Scientist: The surface covered by this antibody Fv is an arginine-rich patch of helices and loop on an RsaL-like HTH domain-containing protein from Pseudogulbenkiania sp.

Target: MSDQHQHRRTLFVAGDMRALRRSMGLNQADFWGAVSITQSAGSRYESGRRTPQPILELVRLIHVEGIKLAQLQREHVLEEMREAA

Starting binder: VH: DVQLQESGPSLVKPSQTLSLTCSVTGDSITSDSWSWIRKFPGNRLEYMGYVKHDGNIYYNPSLKSRISITRDTSKNQYYLDLNSVTTEDTATYYCANYGGEYWGQGTLVTVSA VL: DIVLTQSPATLSVTPGNSVSLSCRASQSVSDDLHWYQQKSHESPRLLIKFASQLESGIPSRFSGSGSGTDFTLSINSVETEDFGMYFCQQSLGKLVTFGGGTKLEIK

Predicted structure:
Amino acid sequence: MSDQHQHRRTLFVAGDMRALRRSMGLNQADFWGAVSITQSAGSRYESGRRTPQPILELVRLIHVEGIKLAQLQREHVLEEMREAA
Amino acid sequence: DVQLQESGPSLVKPSQTLSLTCSVTGDSITSDSWSWIRKFPGNRLEYMGYVKHDGNIYYNPSLKSRISITRDTSKNQYYLDLNSVTTEDTATYYCANYGGEYWGQGTLVTVSA
Amino acid sequence: DIVLTQSPATLSVTPGNSVSLSCRASQSVSDDLHWYQQKSHESPRLLIKFASQLESGIPSRFSGSGSGTDFTLSINSVETEDFGMYFCQQSLGKLVTFGGGTKLEIK
């Protein structure tokens, strides 16, 4: 487990999304956009609003554990659904 | 629509405890973090303290020996107690969420013999 | 304590002209600097979050800029409804503080 990974896990467990985001060098649009959340909603989560559990899980998977959305082949599935019509 | 409303006495005697209630409607009190802020004569604002959605509480160090903030999730309310007040505590008191999107109308509290 | 110093204390402007209000922090607050408007007999109203993010429902003539220690609130083409007090607030540390305010008044 890398020092960077452990540091991110520590910040996530503490619930400090702003510190987690800043530790990664990301602006709000990029950080929250990676979990399909608007910048304005993310700004509220960083300003004391409770982050819903599904969003916290996405933050954990994508930002802490490093799951990459490109690995999920979303465009292939959407293309197949369109062609089957 | 989220709405906040302060309630409590408008006049408090020196050395007594100032107790205020903020009633929150339109949202669960556990979904956000909540603050007490006061405005002195002369337009100076002071952030008194706040309770986070997870229950952690933070107080302005200048008030730490006198201030208590609590909440009651079943009533969807949170509270301010300020002990040992003096005339210098005369101010308009506001409740607000921590992010500042929602504010109560404010209540003037006068500390006078 | 992080001290926020607002200048000028009073700013007189003719409606239609543009203005800028300054807020300076005694130490870096990154972009954790927010702007509020308060009119007579009203509660504060959030205008700008995180130095430059316009709050929903706030007219686009308001904008914010800066980071670190020097911050500016700008109002393009001031309207009569804009007169009142303006406060900056920082939330970097656990102790949240406000600036002393700028009064925007009709010239």
């Amino acid at each position: 487990m890398s020092d960077q990974h452990q540091h991110r896990r520590t910040l996530f467990v503490a619930g400090d999304m702003r510190a987690l985001r800043r530790s990664m060098g990301l602006n709000q649009a990029d950080f929250w956009g990676a979990v399909s959340i608007t910048q304005s909603a993310g700004s509220r989560y960083e300003s004391g609003r409770r982050t819903p559990q599904p969003i916290l899980e996405l933050v954990r998977l994508i930002h802490v554990e490093g799951i990459k959305l490109a690995q999920l082949q979303r465009e292939h599935v959407l293309e197949e659904m369109r062609e089957a019509a | 629509d989220v709405q906040l409303q302060e309630s409590g006495p408008s006049l408090v005697k020196p050395s007594q405890t100032l107790s205020l209630t903020c009633s929150v409607t339109g949202d669960s009190i556990t979904s956000d973090s909540w603050s007490w802020i006061r405005k002195f004569p002369g337009n100076r604002l002071e952030y008194m303290g706040y309770v986070k959605h997870d229950g952690n509480i933070y107080y302005n160090p200048s008030l730490k020996s006198r201030i208590s903030i609590t909440r009651d999730t079943s009533k969807n309310q949170y509270y301010l107690d300020l002990n040992s007040v003096t005339t210098e505590d005369t101010a308009t008191y506001y409740c607000a969420n921590y992010g500042g999107e929602y504010w109560g109308q404010g209540t003037l509290v006068t500390v006078s013999a | 304590d992080i001290v926020l110093t607002q200048s000028p204390a009073t700013l007189s402007v003719t409606p239609g002209n543009s203005v800028s209000l300054s807020c300076r922090a005694s130490q870096s607050v990154s972009d954790d600097l927010h702007w509020y408007q308060q009119k007579s007999h009203e509660s504060p109203r959030l205008l700008i979050k995180f130095a430059s993010q316009l709050e929903s429902g706030i007219p686009s003539r308001f904008s914010g800029s800066g980071s670190g220690t020097d911050f500016t609130l700008s109002i393009n083409s001031v309207e009569t409804e804009d007169f009142g007090m303006y406060f900056c607030q920082q939330s970097l540390g656990k102790l949240v503080t406000f600036g002393g305010g700028t009064k925007l008044e009709i010239k």

Colleague: Numbering each chain sequentially, heavy Asp27, Asp32 and Glu101 form salt bridges at target Arg44 and Arg49, while light Asp31 and Asp32 do so at target Arg18 and Arg22. Heavy-chain backbone hydrogen bonds run along target Ser47 to Arg50. All structures and binding changes here are predictions, not measurements.

Scientist: Would heavy p.Asp32Lys with light p.Gln53Arg make the binder better?

Colleague: Probably not; it looks far worse. Heavy Asp32 pairs with target Arg44 and Arg49, and light Gln53 hydrogen-bonds to target Gln28, Gln39 and Ser43. No reliable pose emerges, perhaps because the new positive charges repel this surface.

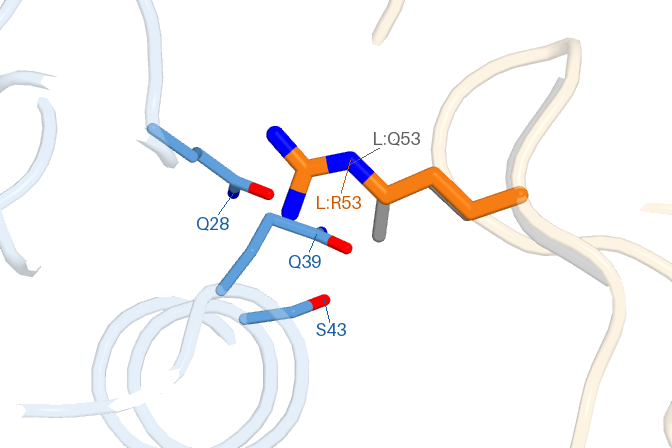
Light p.Gln53Arg is overlaid on the earlier pose, old side chain gray and new orange, with target Gln28, Gln39 and Ser43 blue. Throughout, dashed lines are the polar contacts of just the one model drawn; a bond that most other predictions lack is treated as absent in the text.

Scientist: Should I expect heavy p.Asp27Leu with light p.Ser30Val to boost binding?

Colleague: No, expect a steep decline. The new contacts are uncertain, but leucine cannot keep heavy Asp27's salt bridge to target Arg49. Light Ser30 only grazes target Arg22.

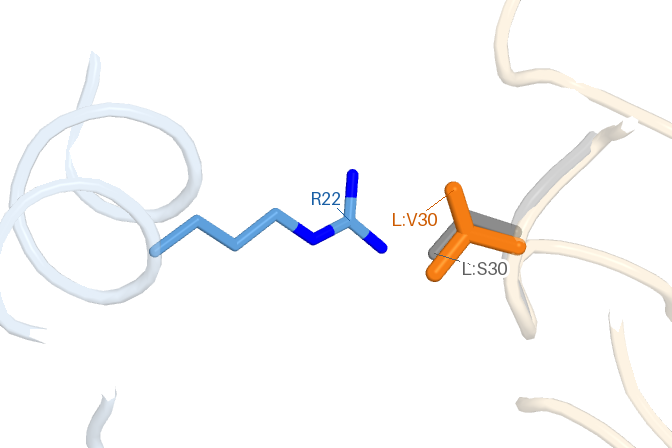
Light p.Ser30Val, overlaid on the earlier pose, with target Arg22.

Scientist: Would heavy p.Asp27Glu with heavy p.Asp32Ser be a step backward?

Colleague: Yes, predicted binding worsens greatly. Both aspartates pair with target Arg49, and the variant cannot be placed reliably. Serine's missing charge or glutamate's extra length could be responsible.

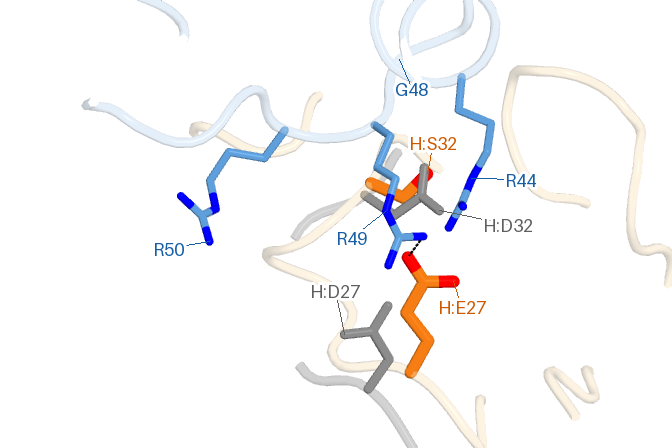
Heavy p.Asp27Glu and p.Asp32Ser with target Arg44 and Arg49.

Scientist: Up, down, or flat: binding after heavy p.Ser33Asp with light p.Ser91Gly?

Colleague: Far down, in the prediction. Heavy Ser33 nestles against target Gly48, hydrogen-bonding to its backbone, while light Ser91's backbone bonds to target Arg18. Aspartate may crowd that fit, though the new arrangement is unclear.

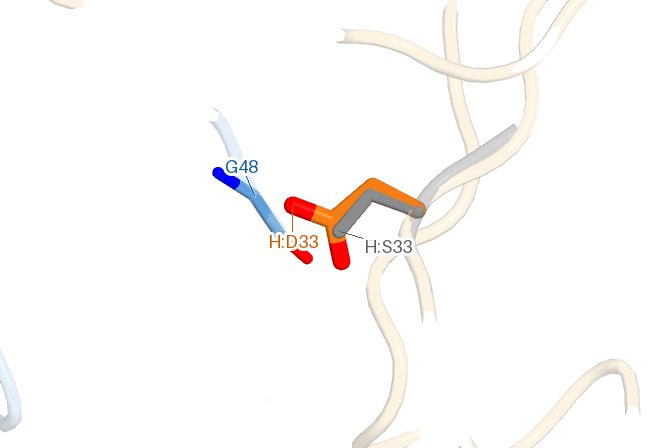
Heavy p.Ser33Asp, overlaid on the earlier pose, with target Gly48.

Scientist: Would heavy p.Asp32Ala with heavy p.Glu101Tyr strengthen the grip?

Colleague: No, the modelled grip weakens sharply. Both acidic partners of target Arg44 disappear, which may explain why no convincing pose remains.

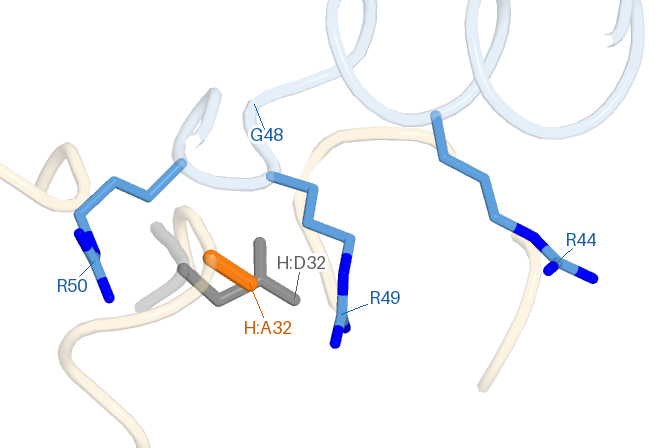
Heavy p.Asp32Ala with target Arg44 and Arg49.

Scientist: Is binding better after heavy p.Ser31Gln with heavy p.Glu101Asp, or not?

Colleague: Better, the prediction says. Heavy Gln31 keeps serine's backbone bonds and adds a hydrogen bond to target Arg50, while the shorter heavy Asp101 loses the salt bridge to target Arg44. The gain may outweigh the loss, but neither mutation is tested alone. Both carry forward into the incumbent, our best design so far.

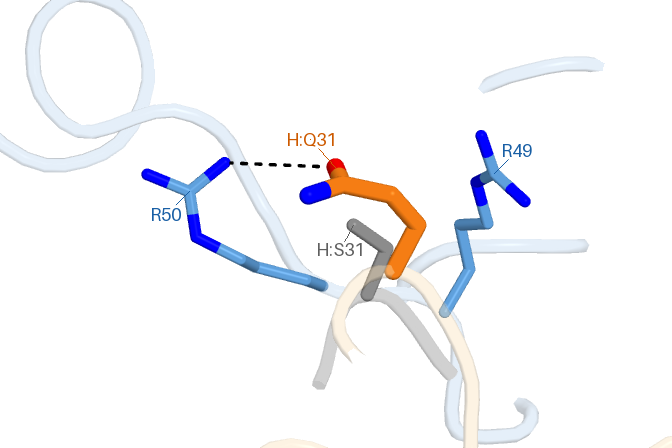
Heavy p.Ser31Gln with target Arg49 and Arg50.

Scientist: Would heavy p.Asp32Glu with heavy p.Ser33Thr make the incumbent better?

Colleague: Probably not; it looks about unchanged, so neither is kept. Glutamate holds the salt bridge to target Arg49 and also reaches target Arg44, while threonine repeats serine's contacts with target Gly48. Both preserve the original chemistry.

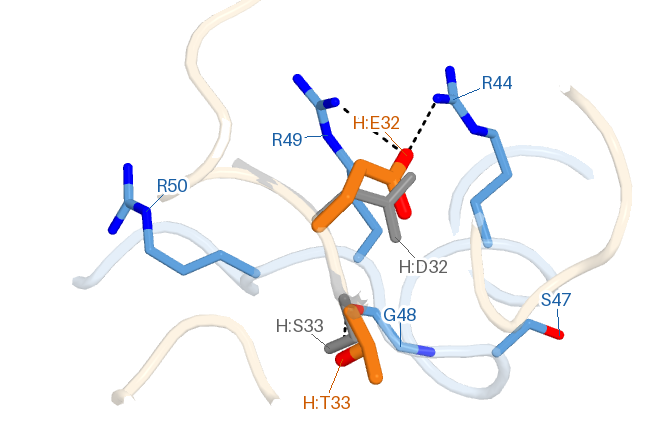
Heavy p.Asp32Glu and p.Ser33Thr with target Arg44, Gly48 and Arg49.

Scientist: Should I expect heavy p.Ser33Thr with light p.Asp32Tyr to boost binding?

Colleague: No, expect a decline. Threonine again keeps its contacts. Tyrosine still rests against target Arg18 but gives up the salt bridges to it and target Arg22, the likelier cause.

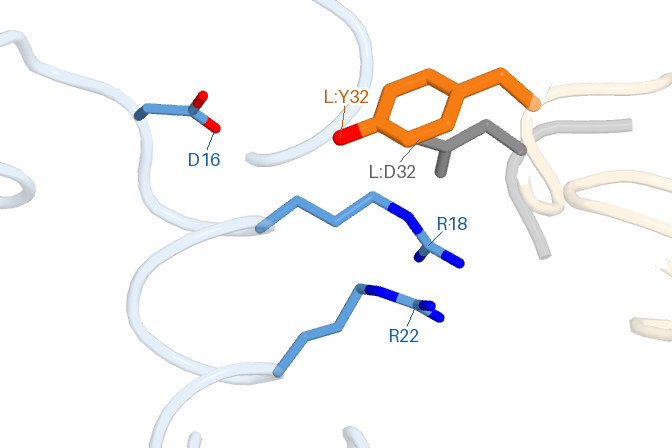
Light p.Asp32Tyr with target Asp16, Arg18 and Arg22.

Scientist: Would heavy p.Asp32Tyr with light p.Asp32Asn be a step backward?

Colleague: Yes, computed binding falls heavily. Each chain loses an acid that pairs with target arginines, plausibly why this trial yields no trustworthy complex.

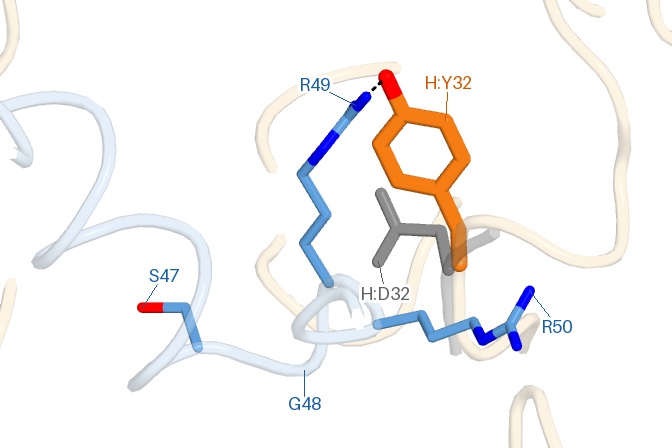
Heavy p.Asp32Tyr with target Gly48 and Arg49.

Scientist: Up, down, or flat after heavy p.Asp32Asn with light p.Ser30Thr?

Colleague: Predicted binding is far down. Asparagine still lies against target Arg49, without the salt bridge, while threonine gains a hydrogen bond to target Arg22. Since asparagine is nearly aspartate's shape, this suggests the charge itself matters.

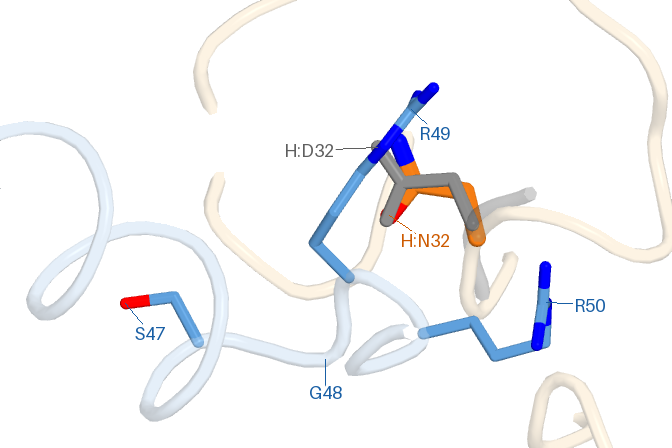
Heavy p.Asp32Asn with target Gly48 and Arg49.

Scientist: Would heavy p.Asp27Tyr with light p.Lys49Tyr strengthen the grip?

Colleague: No, expect a much weaker grip. Heavy Asp27's salt bridge to target Arg49 goes, and a ring replaces light Lys49, a framework residue skimming target Ser43 and Ser47. The pose is too uncertain to show where either tyrosine settles.

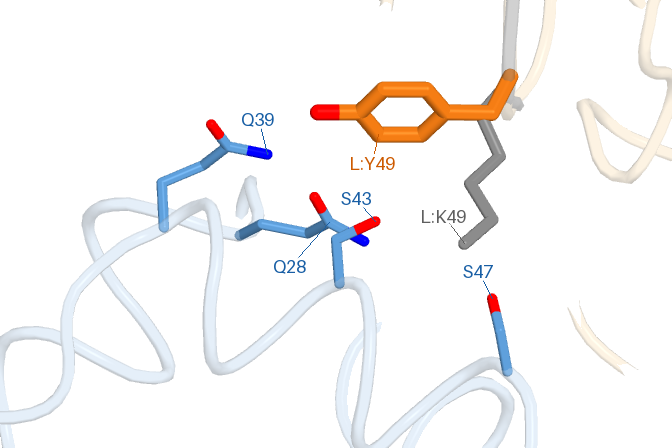
Light p.Lys49Tyr, overlaid on the earlier pose, with target Ser43 and Ser47.

Scientist: Is binding better after heavy p.Thr30Asn with light p.Ser30Asn, or not?

Colleague: Not better; predicted binding is about the same, and the incumbent stays. Before and after, these positions only brush target Arg50 and Arg22, respectively, so swapping neutral polar groups probably changes little.

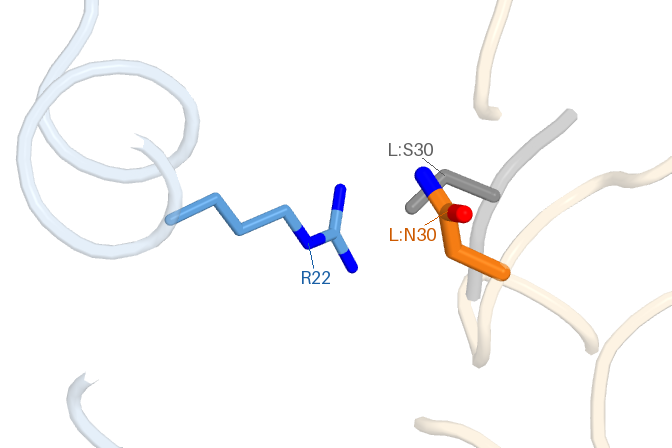
Light p.Ser30Asn with target Arg22.

Scientist: Would heavy p.Tyr98Asn with light p.Phe50Met make the binder better?

Colleague: Probably not; it looks worse. Asparagine trades tyrosine's packing against target Ser47 for a hydrogen bond to its backbone, and heavy Gly99 loses its own bond there. Methionine, like phenylalanine, leans on target Arg18. The rings may support the local fit better.

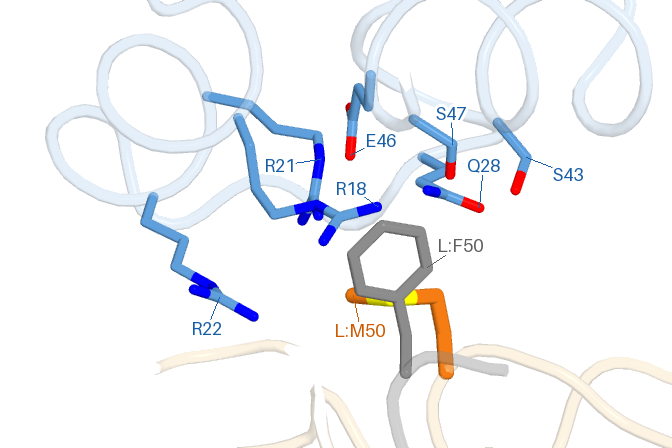
Light p.Phe50Met with target Arg18, Ser43 and Glu46.

Scientist: Should I expect light p.Lys49Tyr with light p.Leu92Tyr to boost binding?

Colleague: No, expect a large decline. Light Lys49 hardly reaches the target, light Leu92 just skirts target Arg18 and Arg22, and the variant has no dependable pose. The contacts don't explain this result.

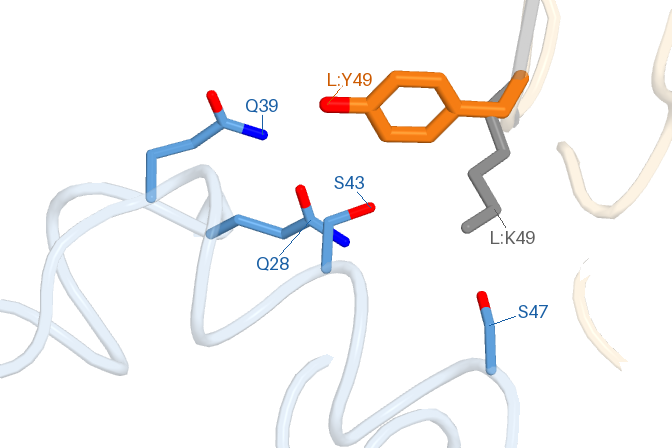
Light p.Lys49Tyr, overlaid on the earlier pose, with target Gln28, Gln39, Ser43 and Ser47.

Scientist: Would heavy p.Gly99Pro with light p.Asp32Lys be a step backward?

Colleague: Yes, modelled binding worsens severely. Heavy Gly99 bonds backbone to backbone with target Ser47, and proline restricts the backbone and lacks an amide hydrogen. Lysine reverses the charge facing target Arg18 and Arg22. Either could explain why the binder's placement becomes doubtful.

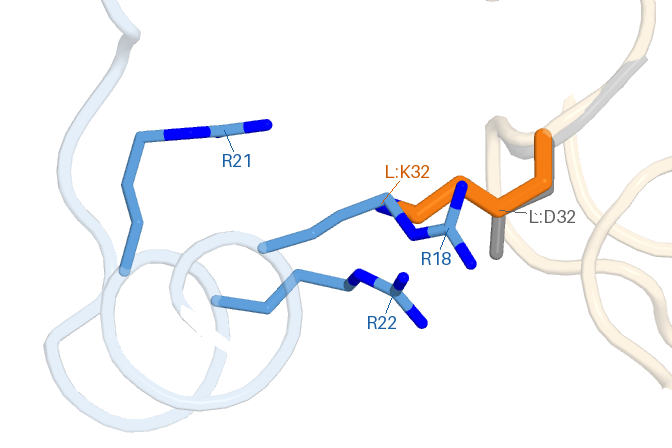
Light p.Asp32Lys, overlaid on the earlier pose, with target Arg18 and Arg22.

Scientist: Up, down, or flat: binding after heavy p.Thr30Glu with light p.Asp31Thr?

Colleague: Up, by prediction, and both join the incumbent. Light Asp31 by now only grazes target Arg22, whereas threonine hydrogen-bonds to target Arg18. Heavy Glu30, like its predecessor, scarcely meets target Arg50, though it may add longer-range attraction. The credit cannot be divided.

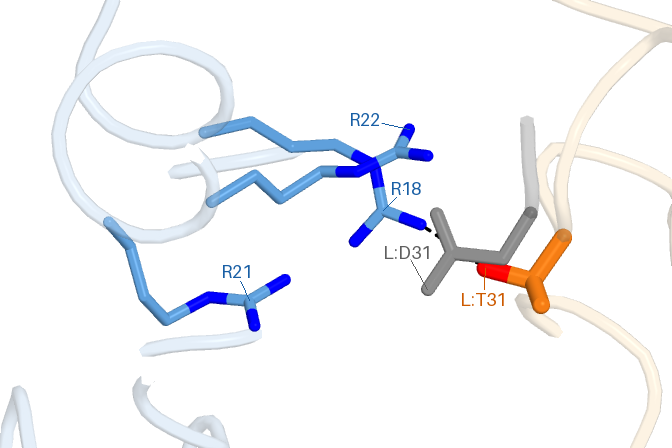
Light p.Asp31Thr with target Arg18 and Arg22.

Scientist: Would heavy p.Asp32Glu with heavy p.Tyr102Pro strengthen the grip?

Colleague: No, the predicted grip is far weaker. Glutamate keeps target Arg49, but target Arg44 loses both its salt bridge and heavy Tyr102's hydrogen bond. The same glutamate is tolerated in an earlier trial, so I suspect proline, although the background differs.

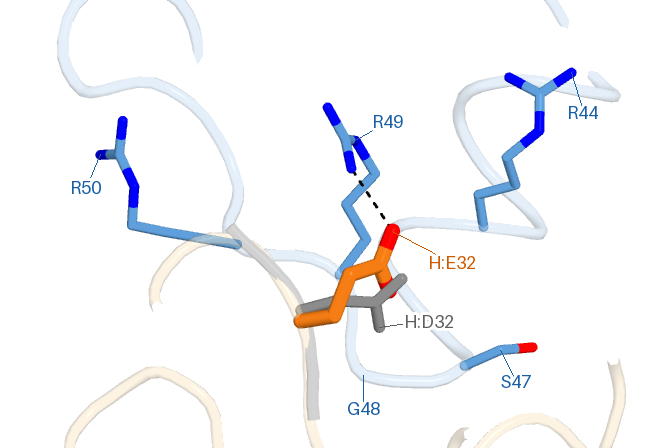
Heavy p.Asp32Glu with target Arg44 and Arg49.

Scientist: Which design is best overall?

Colleague: The one carrying heavy p.Thr30Glu, p.Ser31Gln and p.Glu101Asp with light p.Asp31Thr. It is predicted to bind better than the start, with moderate confidence in its interface.

Final binder: VH: DVQLQESGPSLVKPSQTLSLTCSVTGDSIEQDSWSWIRKFPGNRLEYMGYVKHDGNIYYNPSLKSRISITRDTSKNQYYLDLNSVTTEDTATYYCANYGGDYWGQGTLVTVSA VL: DIVLTQSPATLSVTPGNSVSLSCRASQSVSTDLHWYQQKSHESPRLLIKFASQLESGIPSRFSGSGSGTDFTLSINSVETEDFGMYFCQQSLGKLVTFGGGTKLEIK

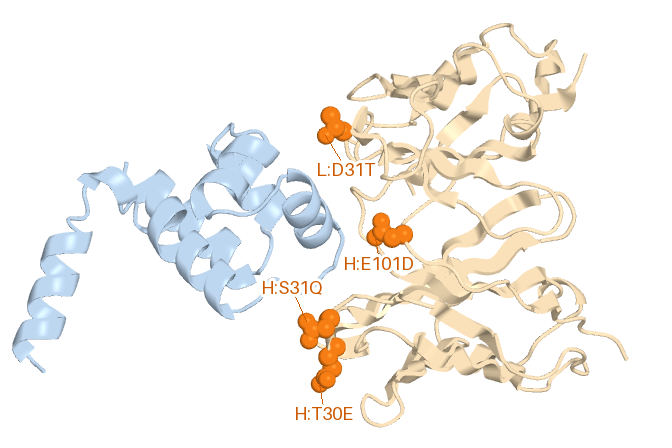
The final complex shows the target pale blue, the binder pale orange and the mutated side chains as orange spheres.

Scientist: So what does this target want from a binder?

Colleague: The predictions favor acids facing its arginines: heavy Asp27 at target Arg49, heavy Asp32 at target Arg44 and Arg49, and light Asp32 at target Arg18 and Arg22. Along target Ser47 and Gly48, they favor heavy Gly99 and serine or threonine at heavy position 33. Around these, they favor aromatic packing from heavy Tyr98 and light Phe50, and hydrogen bonds from heavy Gln31 and Tyr102 and light Thr31 and Gln53.

They argue against neutralizing or reversing those key acids, putting proline at heavy position 99 or 102, or putting tyrosine at light position 49. Every trial pairs mutations, so each single-position preference remains an inference.